Side-chain edits in a minibinder against a DUF892 family protein

The starting design is an 81-residue minibinder that rests its third and fourth helices, and the loop between them, on a largely helical face of a DUF892 family protein.

Target sequence: MKTANEIFFYELAAMQDLEHQARSILGLLIGTRIQDSTLKRIIEDMAHASERHSDRIDACLRHLGTAPLQTRSAPIRGVQDDFQVFLRTPHNDAVRDLYALNAAQRITKLAIAGYEHLTDWATTIAAVTCTQCLLKNLIEKTETSQQLRKLNQTLSEQLLATTT

Starting binder sequence: MRIRSRSDARDFVDGEGRDAYDEEYDRLEERYGEQMAGIYELAFRAAFRVFNSDDLSDDEKDDALDEIIDASNDFYDLAYN

All structures and binding outcomes here are computed predictions, not measurements. Binder Ile39 lies against target Leu138, Ile139 and Thr142, and binder Leu42 against target Thr119 and Asp120. Binder Leu56 and Leu78 reach opposite ends of the site, while binder Arg45 and Asp70 form salt bridges with target Asp120 and Lys136, respectively. Each candidate is made from the current lead, the best design so far, and compared with it.

The first candidate, L56Q, alters the binder loop, where Leu56 rests on target Val128. The prediction is that binding goes down, and leucine stays. The variant cannot be placed reliably on the target, but a polar amide is plausibly a poor partner for valine.

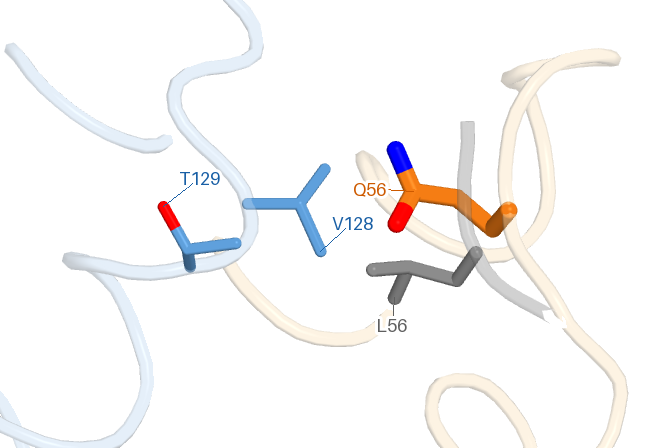
L56Q laid onto the earlier design's pose near target Val128 and Thr129, with the old side chain gray, the new one orange and target residues blue. In every panel, a dashed line is a polar contact in that particular model; the discussion ignores those that don't recur across predictions.

F75V shrinks a residue of binder helix 4 that only grazes target Ile139. Per the model, the edit probably lowers affinity, and it is dropped. No dependable pose emerges, and so light a contact hardly explains the loss. The ring may instead support the binder's own fold.

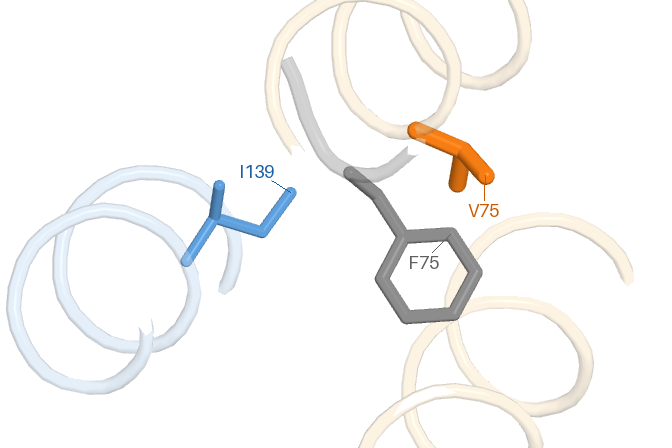
F75V with target Ile139.

I39L moves the branch point of a side chain in binder helix 3 that sits against target Leu138, Ile139 and Thr142. After this edit, the binder is expected to lose affinity, so Ile39 remains. The variant's position on the target is uncertain. Since both residues are hydrophobic and equal in size, shape seems to matter here.

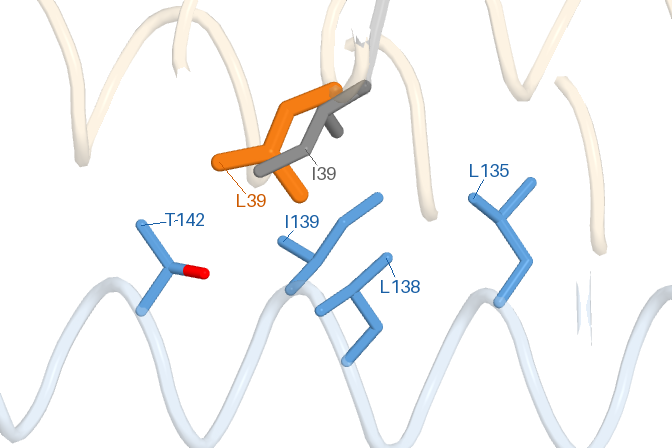
I39L laid onto the earlier design's pose, with target Leu135, Leu138, Ile139 and Thr142.

A43L enlarges a residue of binder helix 3 whose methyl group just reaches target Leu135. The result is likely a better binder in the model, and it becomes the current lead. Leu43 now packs against that leucine, probably burying nonpolar surface that alanine leaves uncovered.

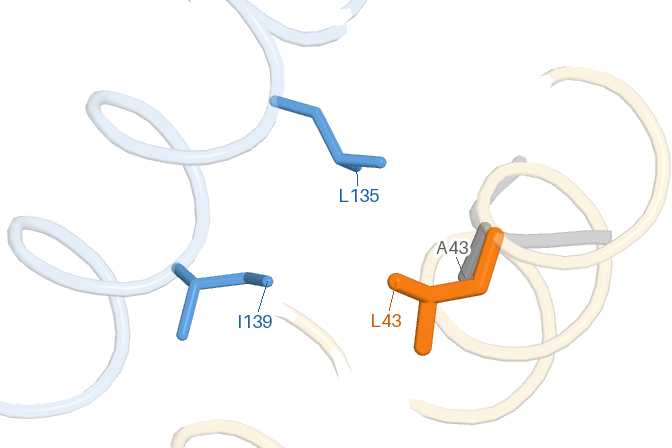
A43L with target Leu135 and Ile139.

L78K puts a charge into binder helix 4, where Leu78 lies across target Thr142, Glu143 and Gln146. This candidate is predicted to be far weaker than the current lead and is discarded. Lys78 forms a salt bridge with target Glu143 and meets Ile139 and Glu140, but leaves Thr142 and Gln146. Elsewhere, some contacts appear while binder Arg45 loses a hydrogen bond to target Thr124. The ion pair apparently cannot repay the lost leucine packing and the cost of partly burying a charge.

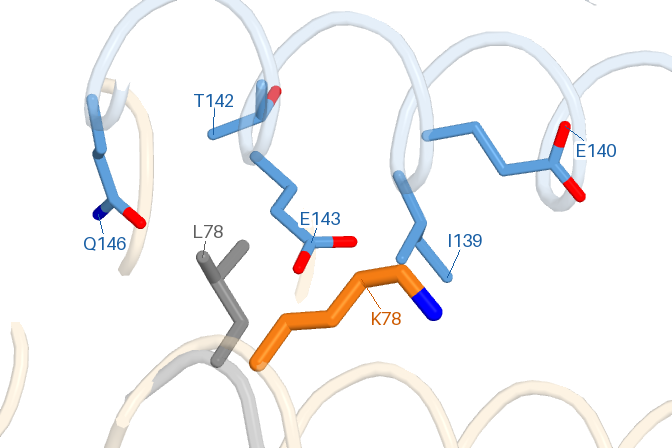
L78K with target Ile139, Glu140, Thr142, Glu143 and Gln146.

D74S removes a negative charge from binder helix 4, close to the similarly charged target Glu140. It would seem that predicted affinity stays where it was, and the lead is unchanged. Ser74 only brushes target Ile139. Any repulsion relieved is presumably small, perhaps because water screens it.

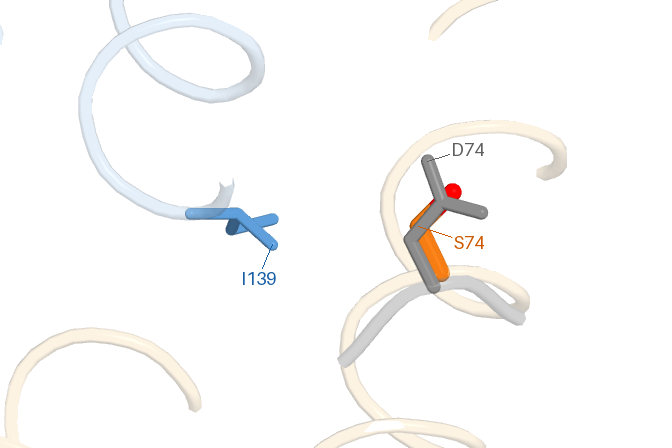
D74S with target Ile139.

E67S shortens a residue of binder helix 4 that leans on target Gln132 and forms a salt bridge with target Lys136. The computed call is that binding is flat, so Glu67 stays. Ser67 keeps the Gln132 contact, and binder Asp74 takes over the bridge to Lys136, which may offset the loss.

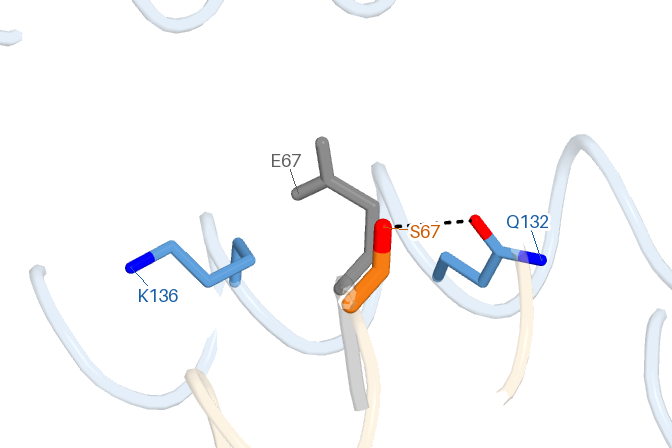
E67S with target Gln132 and Lys136.

Q35D replaces an amide in binder helix 3 that, in the current lead, hydrogen-bonds to target Glu116 and Thr142. According to the model, affinity probably falls, and the edit is set aside. Asp35 loses both bonds and brings its negative charge near Glu116. These changes likely outweigh a new contact between binder Arg49 and target Thr124.

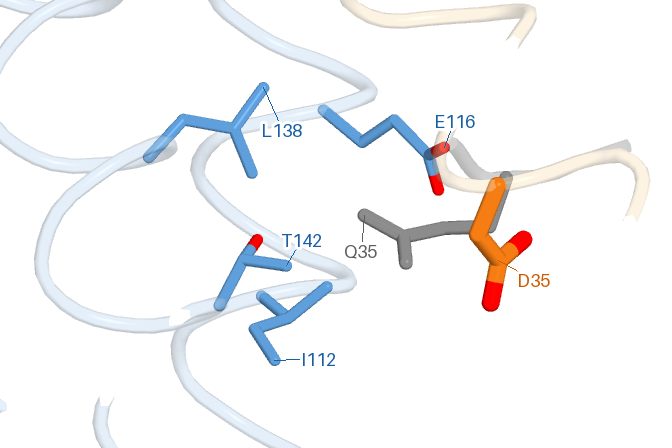
Q35D with target Ile112, Glu116, Leu138 and Thr142.

L43T places a smaller, polar residue where binder Leu43 presses on target Leu135. After the edit, a loss in affinity is expected, and leucine is retained. Like the original alanine, Thr43 scarcely reaches Leu135, which suggests that this position needs nonpolar length.

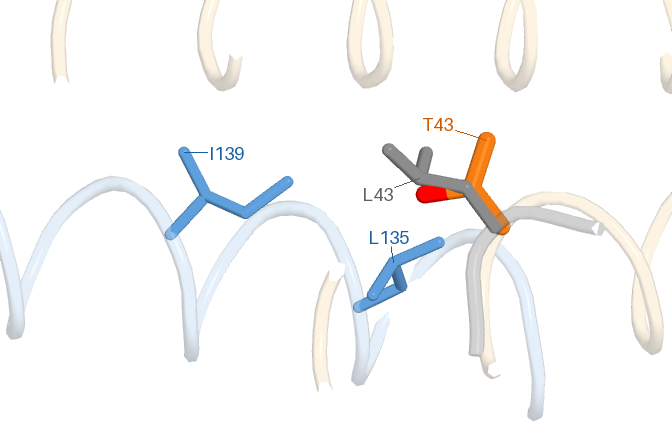
L43T with target Leu135 and Ile139.

L78A trims the binder leucine that spans target Thr142, Glu143 and Gln146. The model makes this likely a poorer binder than the current lead, which stands. Ala78 holds only the Glu143 contact, although binder Phe75 settles onto target Ile139. Both replacements for Leu78 give up Thr142 and Gln146, so covering this patch appears useful.

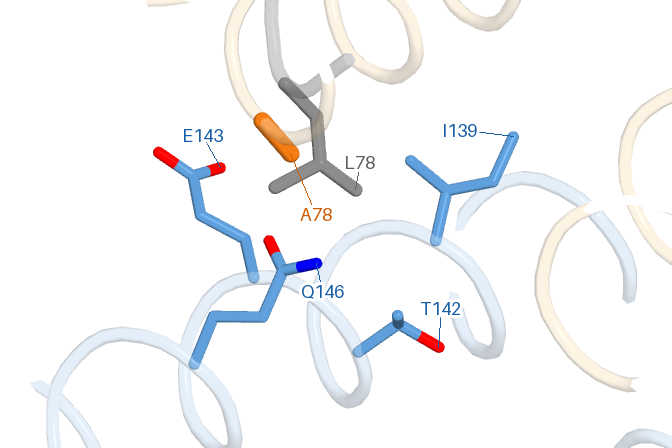
L78A with target Ile139, Thr142, Glu143 and Gln146.

E67L exchanges the binder glutamate that contacts target Gln132 and pairs with Lys136 for a hydrophobic residue. The candidate is comparable to the current lead in predicted binding and is not adopted. Leu67 still meets Gln132, and binder Asp74 again bridges to Lys136. With that substitute available, the chemistry at position 67 seems to matter little.

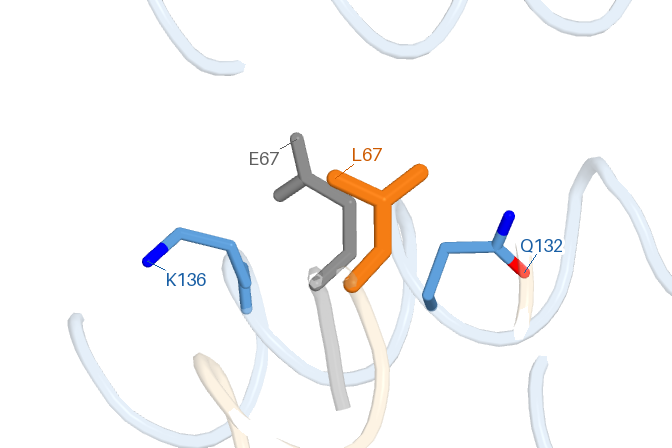
E67L with target Gln132 and Lys136.

Q35H puts an imidazole ring in place of the binder amide bonded to target Glu116 and Thr142. Modelled affinity appears unchanged, so Gln35 stays. His35 keeps both hydrogen bonds and lies against Glu116. Binder Ile68 also gains contact with target Gln132, while binder Arg45 loses its bond to target Thr124. Set beside aspartate, this suggests that position 35 needs a hydrogen-bond donor without negative charge.

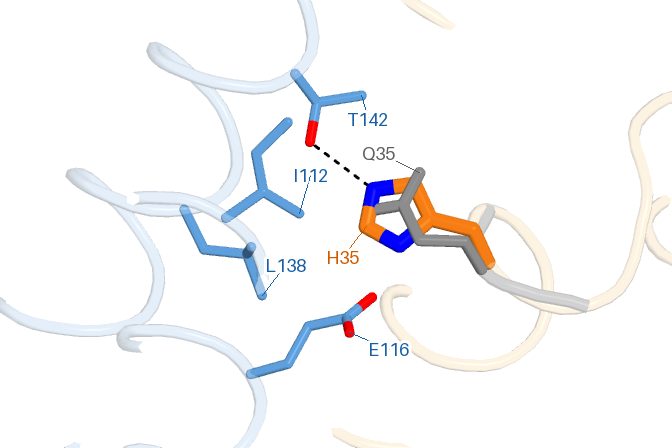
Q35H with target Ile112, Glu116, Leu138 and Thr142.

R49N shortens a residue of binder helix 3 that hydrogen-bonds to the backbone of target Thr123 and Thr124 and rests on Thr123 and Ala126. The prediction is that binding goes up, making A43L+R49N the current lead. Asn49 retains the Thr123 backbone bond and the Ala126 contact. Binder Leu42 replaces Leu43 against target Leu135, and binder Leu78 loses target Gln146. These contacts do not clearly explain the gain, though a short neutral side chain may cost less to immobilize and desolvate.

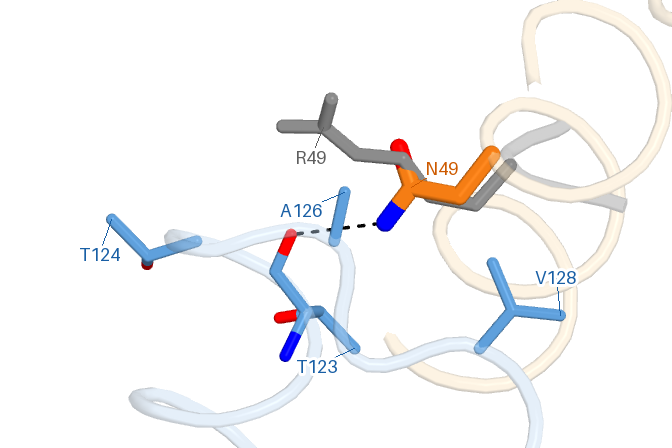
R49N with target Thr123, Thr124, Ala126 and Val128.

A71M lengthens a residue of binder helix 4 that only skims target Lys136 and Ile139. Per the model, it probably boosts affinity, and it joins the current lead. Met71 packs against target Gln132, Leu135, Lys136 and Ile139. Binder Leu43 regains Leu135, binder Glu67 hydrogen-bonds to Gln132 and binder Ile68 settles against it, while binder Val50 eases off target Val128. The flexible, nonpolar methionine probably fills a gap in the middle of the interface.

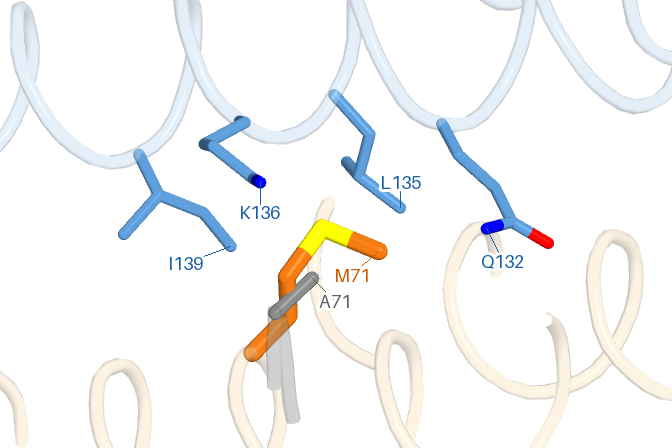
A71M with target Gln132, Leu135, Lys136 and Ile139.

D74R reverses the charge of binder Asp74, which now makes only glancing contact with target Ile139. After this edit, the binder is expected to match the current lead in affinity, and aspartate stays. Arg74 lies along target Ile139, Glu140 and Glu143, forming salt bridges with both glutamates. As with serine, charge here seems to count for little, possibly because exposed ion pairs compete with water.

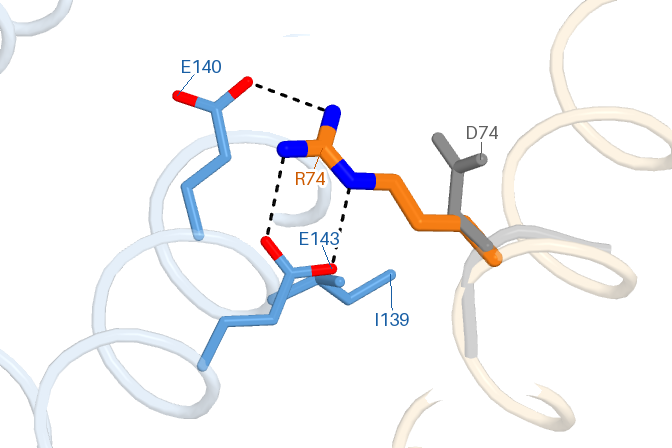
D74R with target Ile139, Glu140 and Glu143.

V50Y introduces an aromatic ring into binder helix 3, where Val50 lightly touches target Val128 and Gln132. The modelled result is likely a far poorer binder, and it is rejected. Tyr50 packs against both residues and hydrogen-bonds to Gln132 and the Val128 backbone, while binder Ile68 loses Gln132. The added contacts do not account for so large a drop, but the ring may crowd its neighbors.

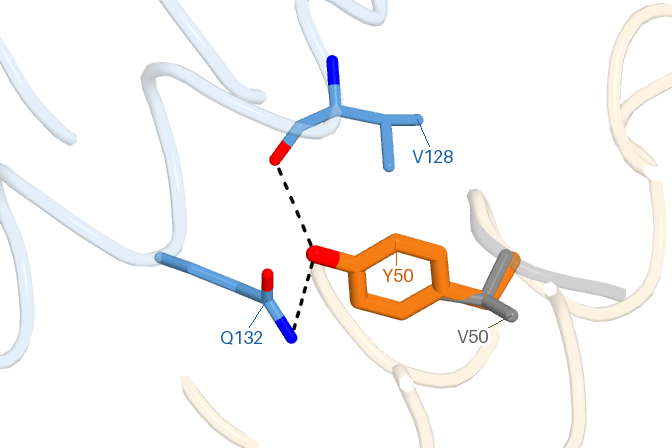
V50Y with target Val128 and Gln132.

G38L adds a side chain in binder helix 3, where glycine has no persistent target contact. Predicted binding is comparable to that of the current lead, which keeps Gly38. Leu38 reaches target Glu116, but a charged partner probably offers little hydrophobic reward.

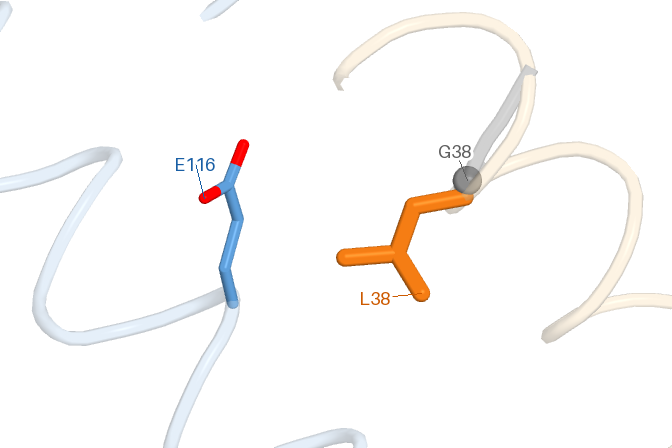
G38L with target Glu116.

S7E adds a negative charge to binder helix 1, where Ser7 makes no lasting contact with the target. The edit would seem to leave computed affinity where it was, and it is not kept. Glu7 does not engage the target either, which likely explains the result.

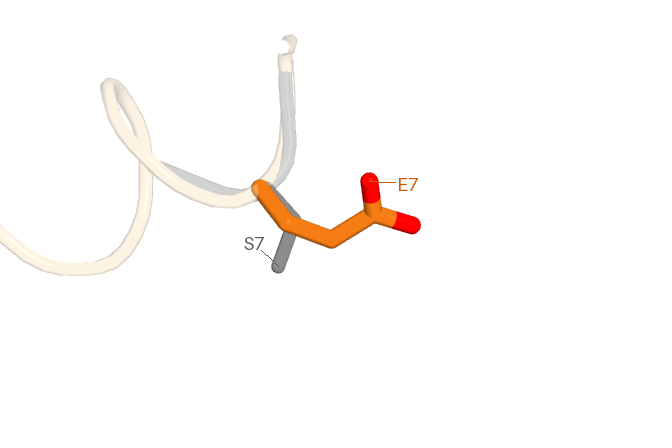
S7E, with no target residue close enough to be drawn.

The best design overall is A43L+R49N+A71M. It is predicted to bind far better than the starting design, and its interface is modelled with confidence.

Final binder sequence: MRIRSRSDARDFVDGEGRDAYDEEYDRLEERYGEQMAGIYELLFRAAFNVFNSDDLSDDEKDDALDEIIDMSNDFYDLAYN

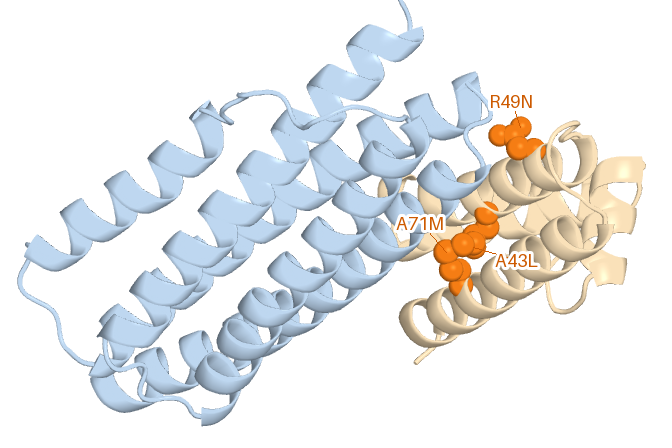
The whole final complex, with the target pale blue, the binder pale orange and the side chains that differ from the start as orange spheres.

The predictions favor a binder that covers the target helix around Leu135 and Ile139 with well-fitted nonpolar side chains: isoleucine at binder position 39, leucine at 42 and 43, and methionine at 71. They also favor leucine at both ends of the site, with binder Leu56 on target Val128 and binder Leu78 across target Thr142, Glu143 and Gln146. Binder Phe75 is worth keeping despite its slight contact.

Around this core, the favored polar residues are glutamine or histidine at binder position 35, bonding to target Thr142, and asparagine at 49, bonding to the backbone of target Thr123. Binder Arg45 pairs with target Asp120, though no candidate tests it. Binder positions 7, 38, 67 and 74 tolerate the edits tried without benefit. The predictions argue against a negative charge near target Glu116, a bulky ring at binder position 50, and smaller or polar replacements for the interface leucines. New salt bridges to target Glu140 or Glu143 bring no predicted gain, whereas longer nonpolar side chains in place of the alanines near target Leu135 do.